Side-chain edits in a minibinder against a Burkholderia antitoxin protein

The target is the antitoxin Xre/MbcA/ParS-like toxin-binding domain-containing protein from Burkholderia.

Target sequence: MIELEQYYGGDESWEKFSSLFSKYIDLPEVKELAADLNGHIDLAYTIYWVAGPKSAKKWIDSNVPALDGIRPVDCVNDPELVKRLRECLMRMPS

Starting minibinder: QPSKFLQKLKNEVKKEPKIDLDLYKFHMDNNIFELEEGMSDEEKIKEILKSDIEIKAKAWGASEEEKKEAMSHVDEIAKIILKAQ

Predicted structure:
Amino acid sequence: MIELEQYYGGDESWEKFSSLFSKYIDLPEVKELAADLNGHIDLAYTIYWVAGPKSAKKWIDSNVPALDGIRPVDCVNDPELVKRLRECLMRMPS
Amino acid sequence: QPSKFLQKLKNEVKKEPKIDLDLYKFHMDNNIFELEEGMSDEEKIKEILKSDIEIKAKAWGASEEEKKEAMSHVDEIAKIILKAQ
Repeated sequence: MIELEQYYGGDESWEKFSSLFSKYIDLPEVKELAADLNGHIDLAYTIYWVAGPKSAKKWIDSNVPALDGIRPVDCVNDPELVKRLRECLMRMPS
Repeated sequence: QPSKFLQKLKNEVKKEPKIDLDLYKFHMDNNIFELEEGMSDEEKIKEILKSDIEIKAKAWGASEEEKKEAMSHVDEIAKIILKAQ
């Protein structure tokens, strides 16, 4: 069982990492992702880049092995699963 | 003595290389970088890892020297990821 949230390095690490992608905040594709992600705009613009512009929308609905088979869209209403998703994104190659 | 930046990269991969393998496979399966035709999986993983090192060095404030050090270990790190197959 992979529980990525135990490796989470804290909100500061996430904020530094995700801020690299904040330049995409105004893109329609990113705003659409944010709506699908319960308004989490930082997850949206980070996923847009990390999972790729063409694949991001599909990825958030996918059962992701690194998330123990959970979908990204199913993480966003549980604070511990949000940490798991953030750690997953910080480990994904960019 | 390796830098803290390189230690972080290697320790994460050594601890749970299957996580990294699955994430790199996603990247390759979707051809996110549009890598050259004919590259082996190992060659693809190395190119993806180089880009990842650039991003993470910027995100977490690694020096140019720390980044160069991490780049010199790309072959080693890629092999750790591939061993998780």

All structures and effects described here come from comparing a model's predictions, not from measurement.

1. K15R changes a lysine in the binder's first helix that lies against target Y7. By the model, the variant is far more likely to bind, and it becomes the parent. R15 keeps the Y7 contact but sits near the like charge of target R91, and binder D22 slips off target P65. The flat guanidinium group may suit the aromatic ring, though the contacts do not explain so large a gain.

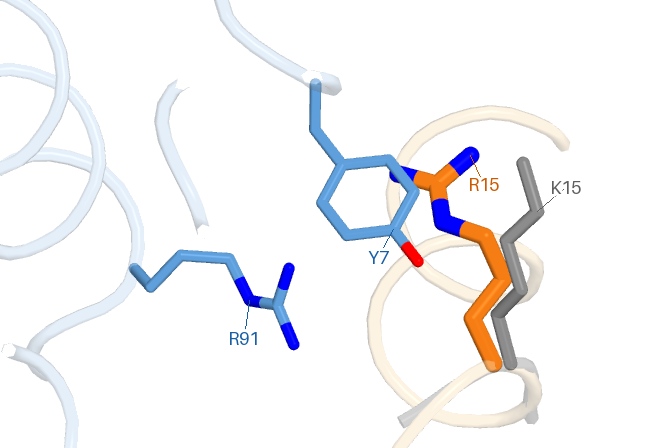
K15R beside target Y7 and R91, with the old side chain in gray, the new one in orange and target residues in blue. These views use one predicted model apiece and draw its polar contacts as dashes; the description keeps to bonds found in a majority of the models.

2. D52Y replaces an aspartate in the binder's third helix that rests on target P93 and hydrogen-bonds to the backbone of target S94. Predicted binding becomes much less likely, and the parent stays. The model cannot place the variant reliably, perhaps because a bulky ring does not fit where a short polar group meets the target's backbone.

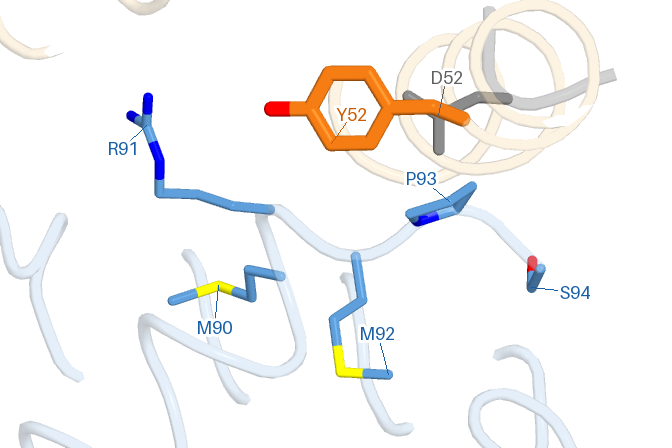
D52Y with target M90, R91, M92, P93 and S94.

3. E12Q/I19V alters the binder's first and second helices. E12 touches target R91 and shares a backbone hydrogen bond with it, close to the like charge of target E87, while I19 lies against target I2 and L4. The model rates this pair far more likely to bind, and both edits are carried forward. Q12 and V19 retain the packing and the bond, and binder E16 gains packing and a hydrogen bond with target Y7. Relief of repulsion from E87 is a plausible cause, but the smaller valine may also contribute.

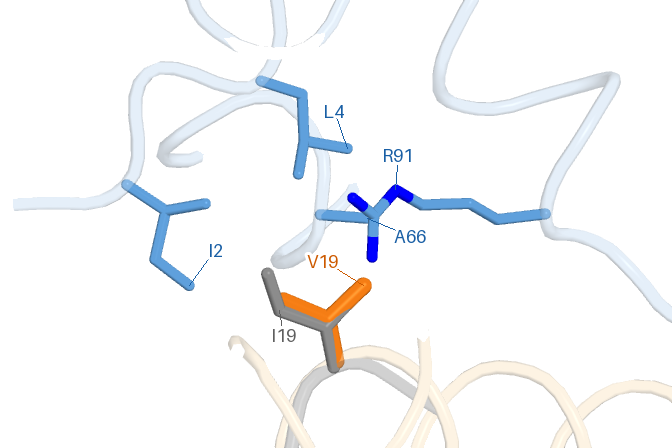
I19V with target I2, L4, A66 and R91.

4. H27K/I55T changes a second-helix histidine that touches target P93 and a third-helix isoleucine that touches target S94. The result is more likely to bind, by the model, and takes over as parent. Both contacts persist, while K27 adds hydrogen bonds to the backbone of target V50 and P93, and T55 adds one to that of S94. Binder W60 gains contact with target K16, although binder N30 and I32 let go of target S55 and A51, respectively. Pairing exposed backbone groups probably outweighs these losses, but neither edit can be credited alone.

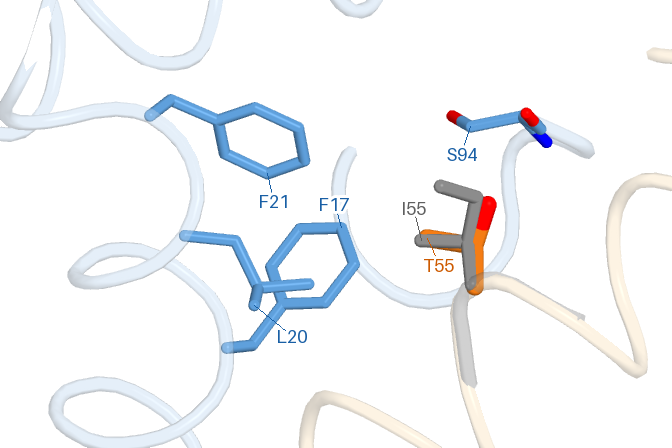
I55T with target F17, L20, F21 and S94.

5. V19I/W60Y edits the valine beside target I2 and L4, and a third-helix tryptophan that covers target K16, F17 and M90 and hydrogen-bonds to the backbone of target S13. The model finds binding less likely, so neither edit is kept. I19 adds contact with target R91, while Y60 touches S13, K16 and F17 but lacks the bond and the M90 contact. The smaller ring may span this patch less well, although the return to isoleucine could share the cost.

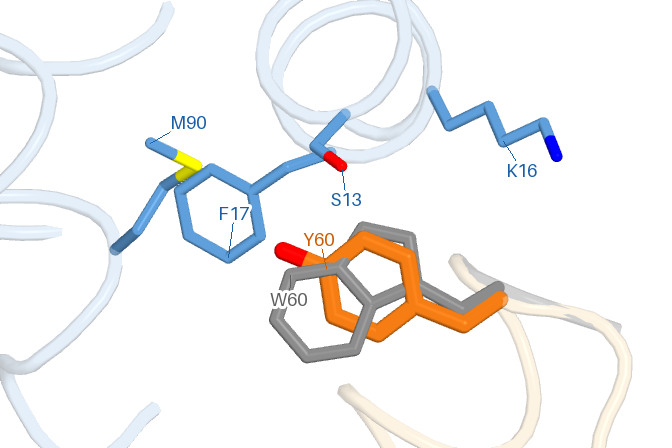
W60Y with target S13, K16, F17 and M90.

6. F26Q/S51Q replaces a second-helix phenylalanine nestled against target A51, W59 and M92, and a third-helix serine bonded to the backbone of target S94. Binding is far less likely in the prediction, and the parent stands. Q26 only grazes W59 and M92, Q51 scarcely reaches S94, and binder W60 leaves target K16. Losing either the hydrophobic packing or the short hydrogen-bonding side chain could account for the drop.

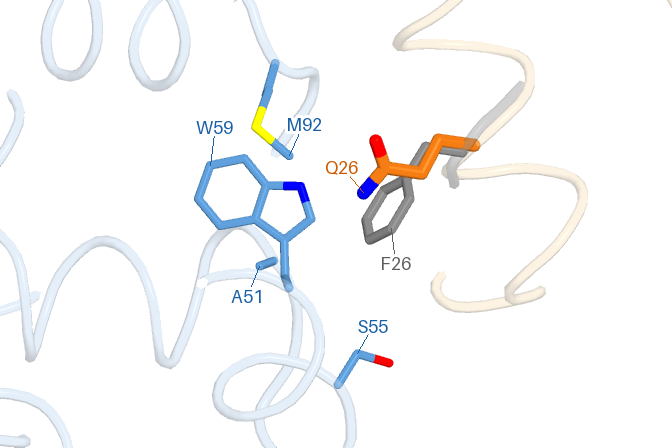
F26Q with target A51, S55, W59 and M92.

7. V19T/I81V puts a hydroxyl on the binder residue facing target I2 and L4, and shortens a fourth-helix isoleucine that has no lasting target contact. This variant is much less likely to bind, by the model, and is dropped. The binder docks differently, with T19 against target S94 and V81 still without a steady partner. A polar group may suit the hydrophobic patch poorly, or I81V may disturb the binder's own packing.

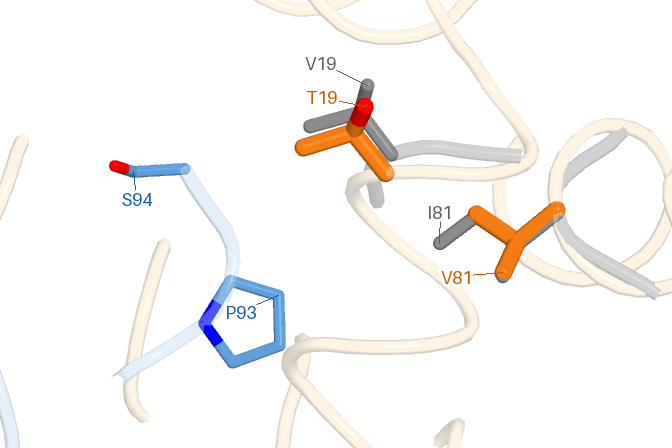
V19T/I81V with target P93 and S94, the parent binder overlaid on the variant's pose.

8. S51T/T55N changes two third-helix residues that both hydrogen-bond to the backbone of target S94. The modelled likelihood of binding falls sharply, leaving the parent in place. N55 keeps its bond, but T51 hardly meets S94. Binder K56 leaves target F17 and moves its backbone bond from target M90 to M92, and binder F26 loses M92. New contacts with target P65 and A66 do not compensate, which suggests that the polar network around S94 depends on exact side-chain shape.

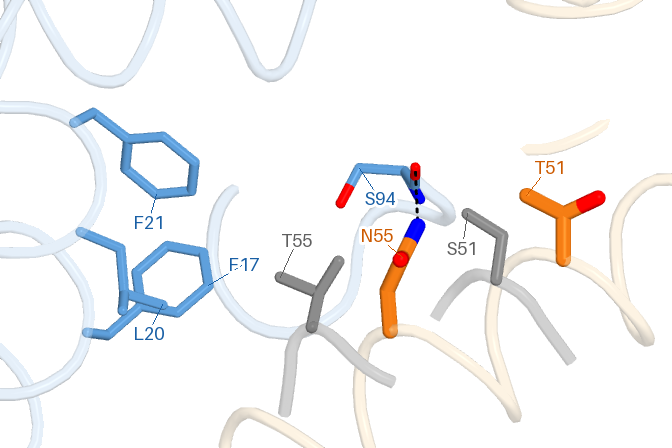
S51T/T55N with target F17, L20, F21 and S94.

9. E16Y/K27R exchanges the binder's loop glutamate, bonded to target Y7, and the lysine that bridges the backbones of target V50 and P93. The model judges binding far less likely, and the pair is discarded. No dependable arrangement of the complex emerges. Arginine may fit the bridge poorly, or tyrosine may crowd Y7, but the two effects cannot be separated.

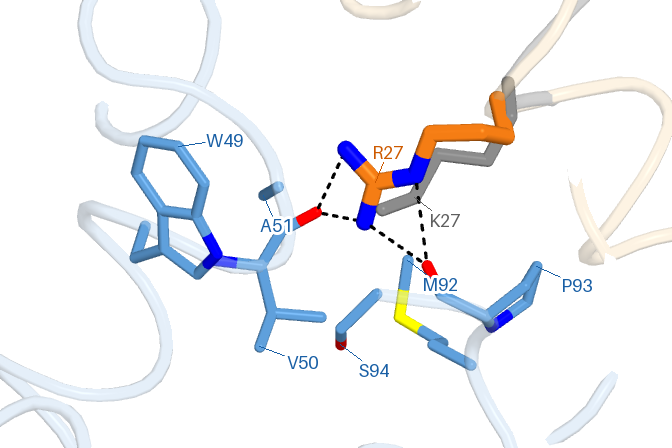
K27R with target W49, V50, A51, M92, P93 and S94.

10. E16R reverses the charge of that same glutamate, which both touches and hydrogen-bonds to target Y7. By the model, the variant is less likely to bind, and E16 is retained. R16 touches target M1 and Y7, bonds to the backbone of target I2 and forms a salt bridge with target D68. However, the Y7 hydrogen bond disappears, and binder V19 trades target I2 for A66. The new contacts look favorable and do not explain the result, unless those they displace are worth more.

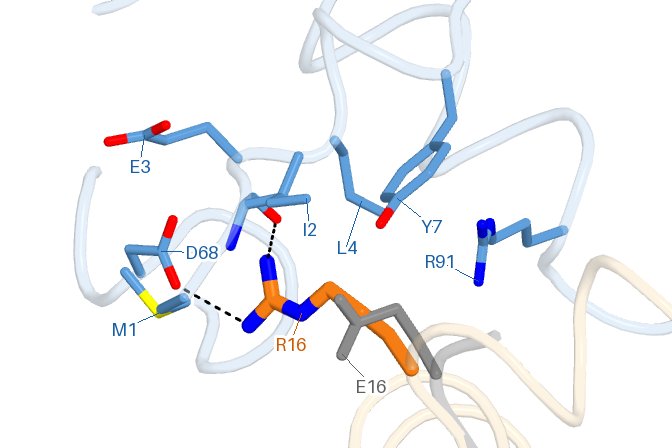
E16R with target M1, I2, L4, Y7 and D68.

11. D52M puts a flexible, nonpolar chain in place of the aspartate that meets target P93 and the S94 backbone. Binding is predicted to be much less likely, so the aspartate stays. M52 still touches P93 but cannot make the same hydrogen bond, and binder K56 loses target F17, while binder V19 and L23 gain target A66. Together with step 2, this single edit suggests that position 52 needs a short polar partner for the backbone.

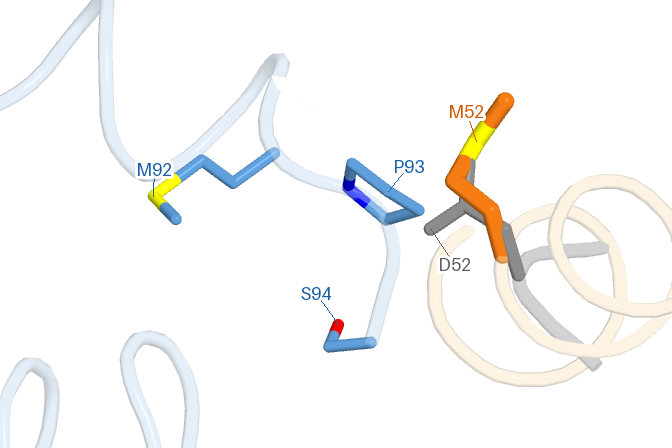
D52M with target M92, P93 and S94.

12. Y24W/T55V enlarges a second-helix ring lying on target P93 and swaps the threonine hydroxyl at target S94 for a methyl group. The pair comes out far less likely to bind in the model and is set aside. Both residues keep their packing partners, but V55 makes no hydrogen bond. Further away, binder Q12 loses its bond to target R91, and binder E16 and V19 lose packing on target Y7 and I2. The missing hydroxyl is a plausible cause, though the larger ring may also shift the binder.

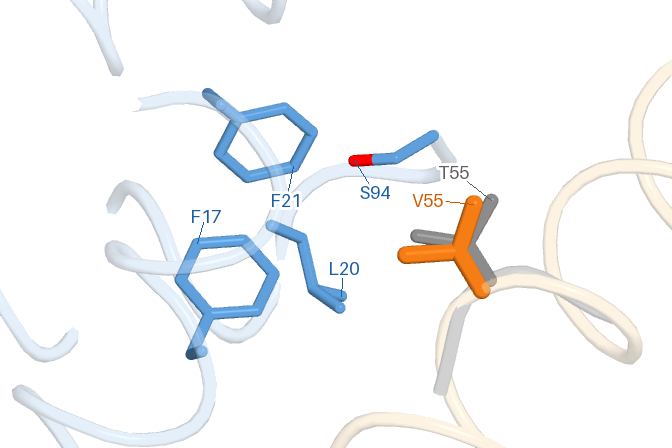
T55V with target F17, L20, F21 and S94.

13. F33L/T55Q changes two binder residues that touch target S94, a loop phenylalanine and the hydrogen-bonding threonine. The computed chance of binding drops steeply, and the parent is unchanged. With no trustworthy placement of the variant, the cause is uncertain. Glutamine may be too long for the backbone bond, or leucine may support S94 less well.

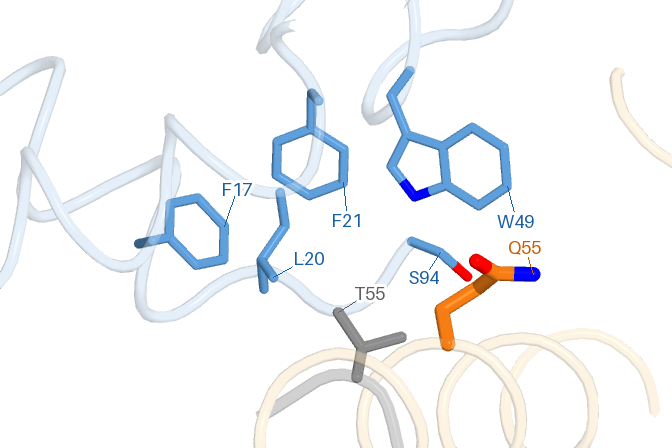
T55Q with target F17, L20, F21, W49 and S94.

14. K56E reverses the charge of a third-helix lysine that lies along target F17 and hydrogen-bonds to the backbone of target M90. The model makes this variant far less likely to bind, and K56 remains. The complex has no reliable predicted geometry. Lysine probably donates its bond to a backbone carbonyl, a role that the shorter, negatively charged glutamate cannot fill.

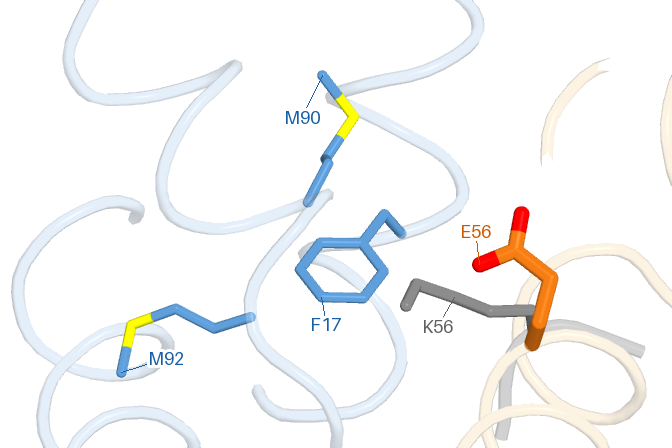
K56E overlaid on the parent's pose, with target F17, M90 and M92.

15. K8F/T55M replaces a first-helix lysine that just brushes target S13, along with the threonine bonded to target S94. Binding becomes much less likely, by the model, and neither edit survives. F8 finds no steady partner, while M55 touches target F21 and S94 without a hydrogen bond. Despite some gains elsewhere, binder K56 and A59 both lose target F17, and A59 also loses target L20. The long methionine may push the third helix off this patch, although K8F is not ruled out.

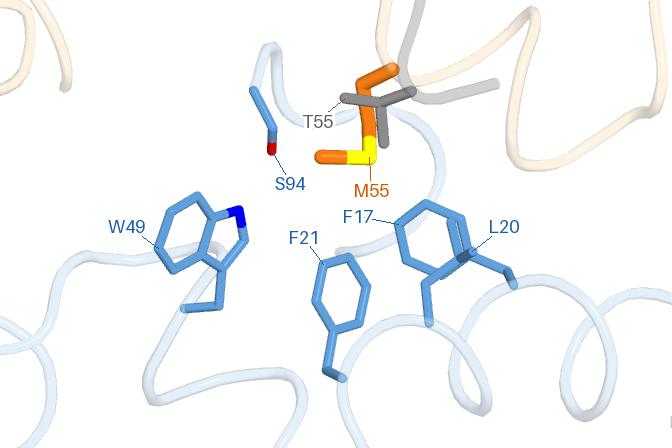
T55M with target F17, L20, F21, W49 and S94.

16. D22I changes a second-helix aspartate in only glancing contact with target P65. The variant is far less likely to bind, according to the model, and is not kept. I22 makes the same marginal contact, so the interface offers no explanation. A branched hydrophobic residue may be unfavorable for the binder's own helix here.

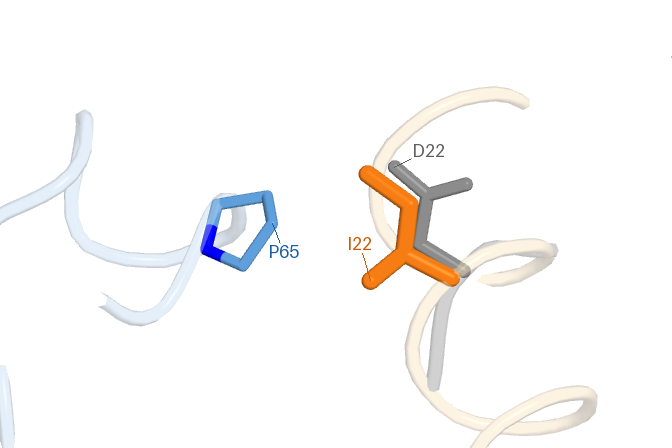
D22I with target P65.

17. E16K/I48R places positive charges at the loop glutamate bonded to target Y7 and at a third-helix isoleucine resting on target P93. The prediction is that binding is much less likely, and the parent holds. The model settles on no credible docking. Loss of the Y7 bond would echo step 10, and a charge against the nonpolar proline ring may add a further cost.

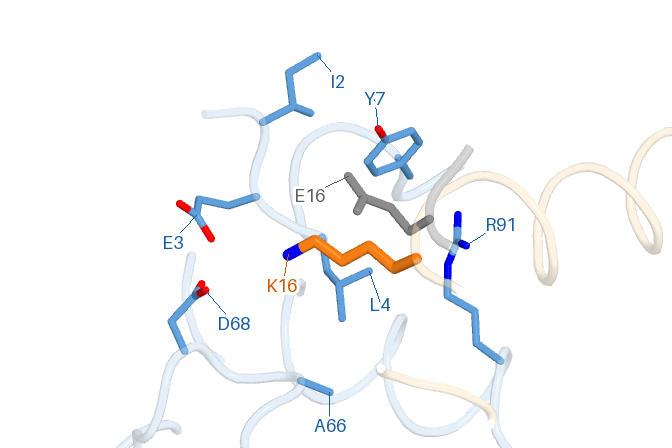
E16K with target I2, L4, Y7, D68 and R91.

18. D52P/A59K replaces the aspartate at target P93 and S94, and a third-helix alanine tucked against target F17 and L20. By the model, binding is far less likely, and both edits are rejected. The variant's position on the target is uncertain. Proline removes the polar side chain and may distort the helix, while lysine may be too large and charged for the alanine's site.

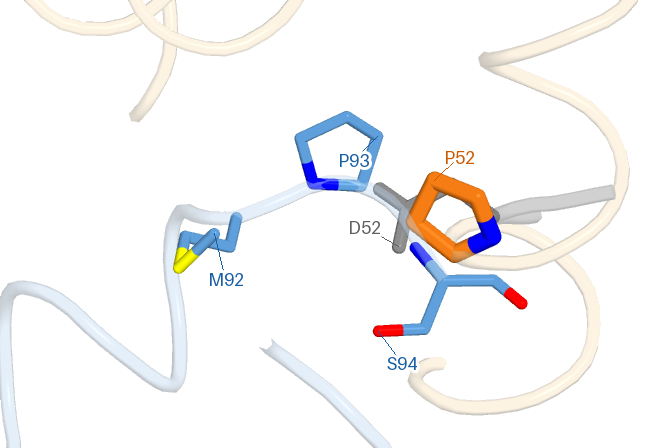
D52P overlaid on the parent's pose, with target M92, P93 and S94.

The best design is the parent formed in step 4. It carries E12Q/K15R/I19V/H27K/I55T, has a confidently predicted interface and is, by the model, far more likely to bind than the start.

Final sequence: QPSKFLQKLKNQVKREPKVDLDLYKFKMDNNIFELEEGMSDEEKIKEILKSDIETKAKAWGASEEEKKEAMSHVDEIAKIILKAQ

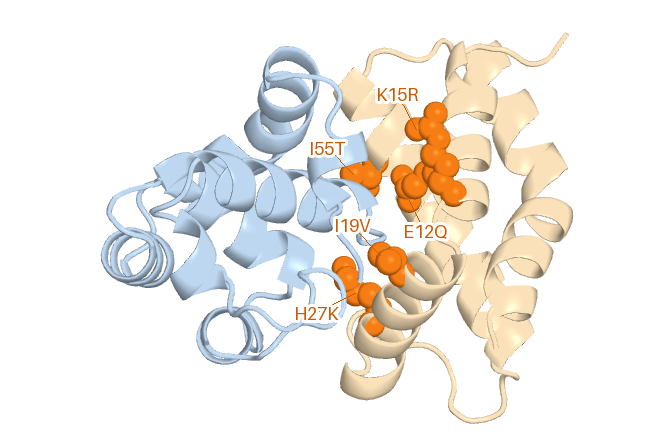
The whole final complex, with the target in pale blue, the binder in pale orange and the side chains that differ from the start as orange spheres.

The predictions favor a binder that surrounds the target's M90 to S94 segment with well-fitted partners for its backbone. These are short polar side chains at binder S51, D52 and T55, and lysines at 27 and 56, with single edits giving the clearest support for D52 and K56. Nonpolar packing frames this network: binder Y24 and I48 on target P93, binder F26 on target A51, W59 and M92, and the binder's small A59 and broad W60 around target F17.

Elsewhere, the predictions favor binder R15 and E16 at target Y7, a small hydrophobic V19 at target I2 and L4, and a neutral Q12 near target E87. Binder D20 keeps its salt bridge to target R91, though no edit tests it, and binder D22 is preferred to isoleucine despite its scant contact. The predictions argue against bulky or nonpolar replacements for the backbone-bonding residues, charge reversal at binder 16 or 56 and, on the weaker evidence of paired edits, polar groups on the hydrophobic patches.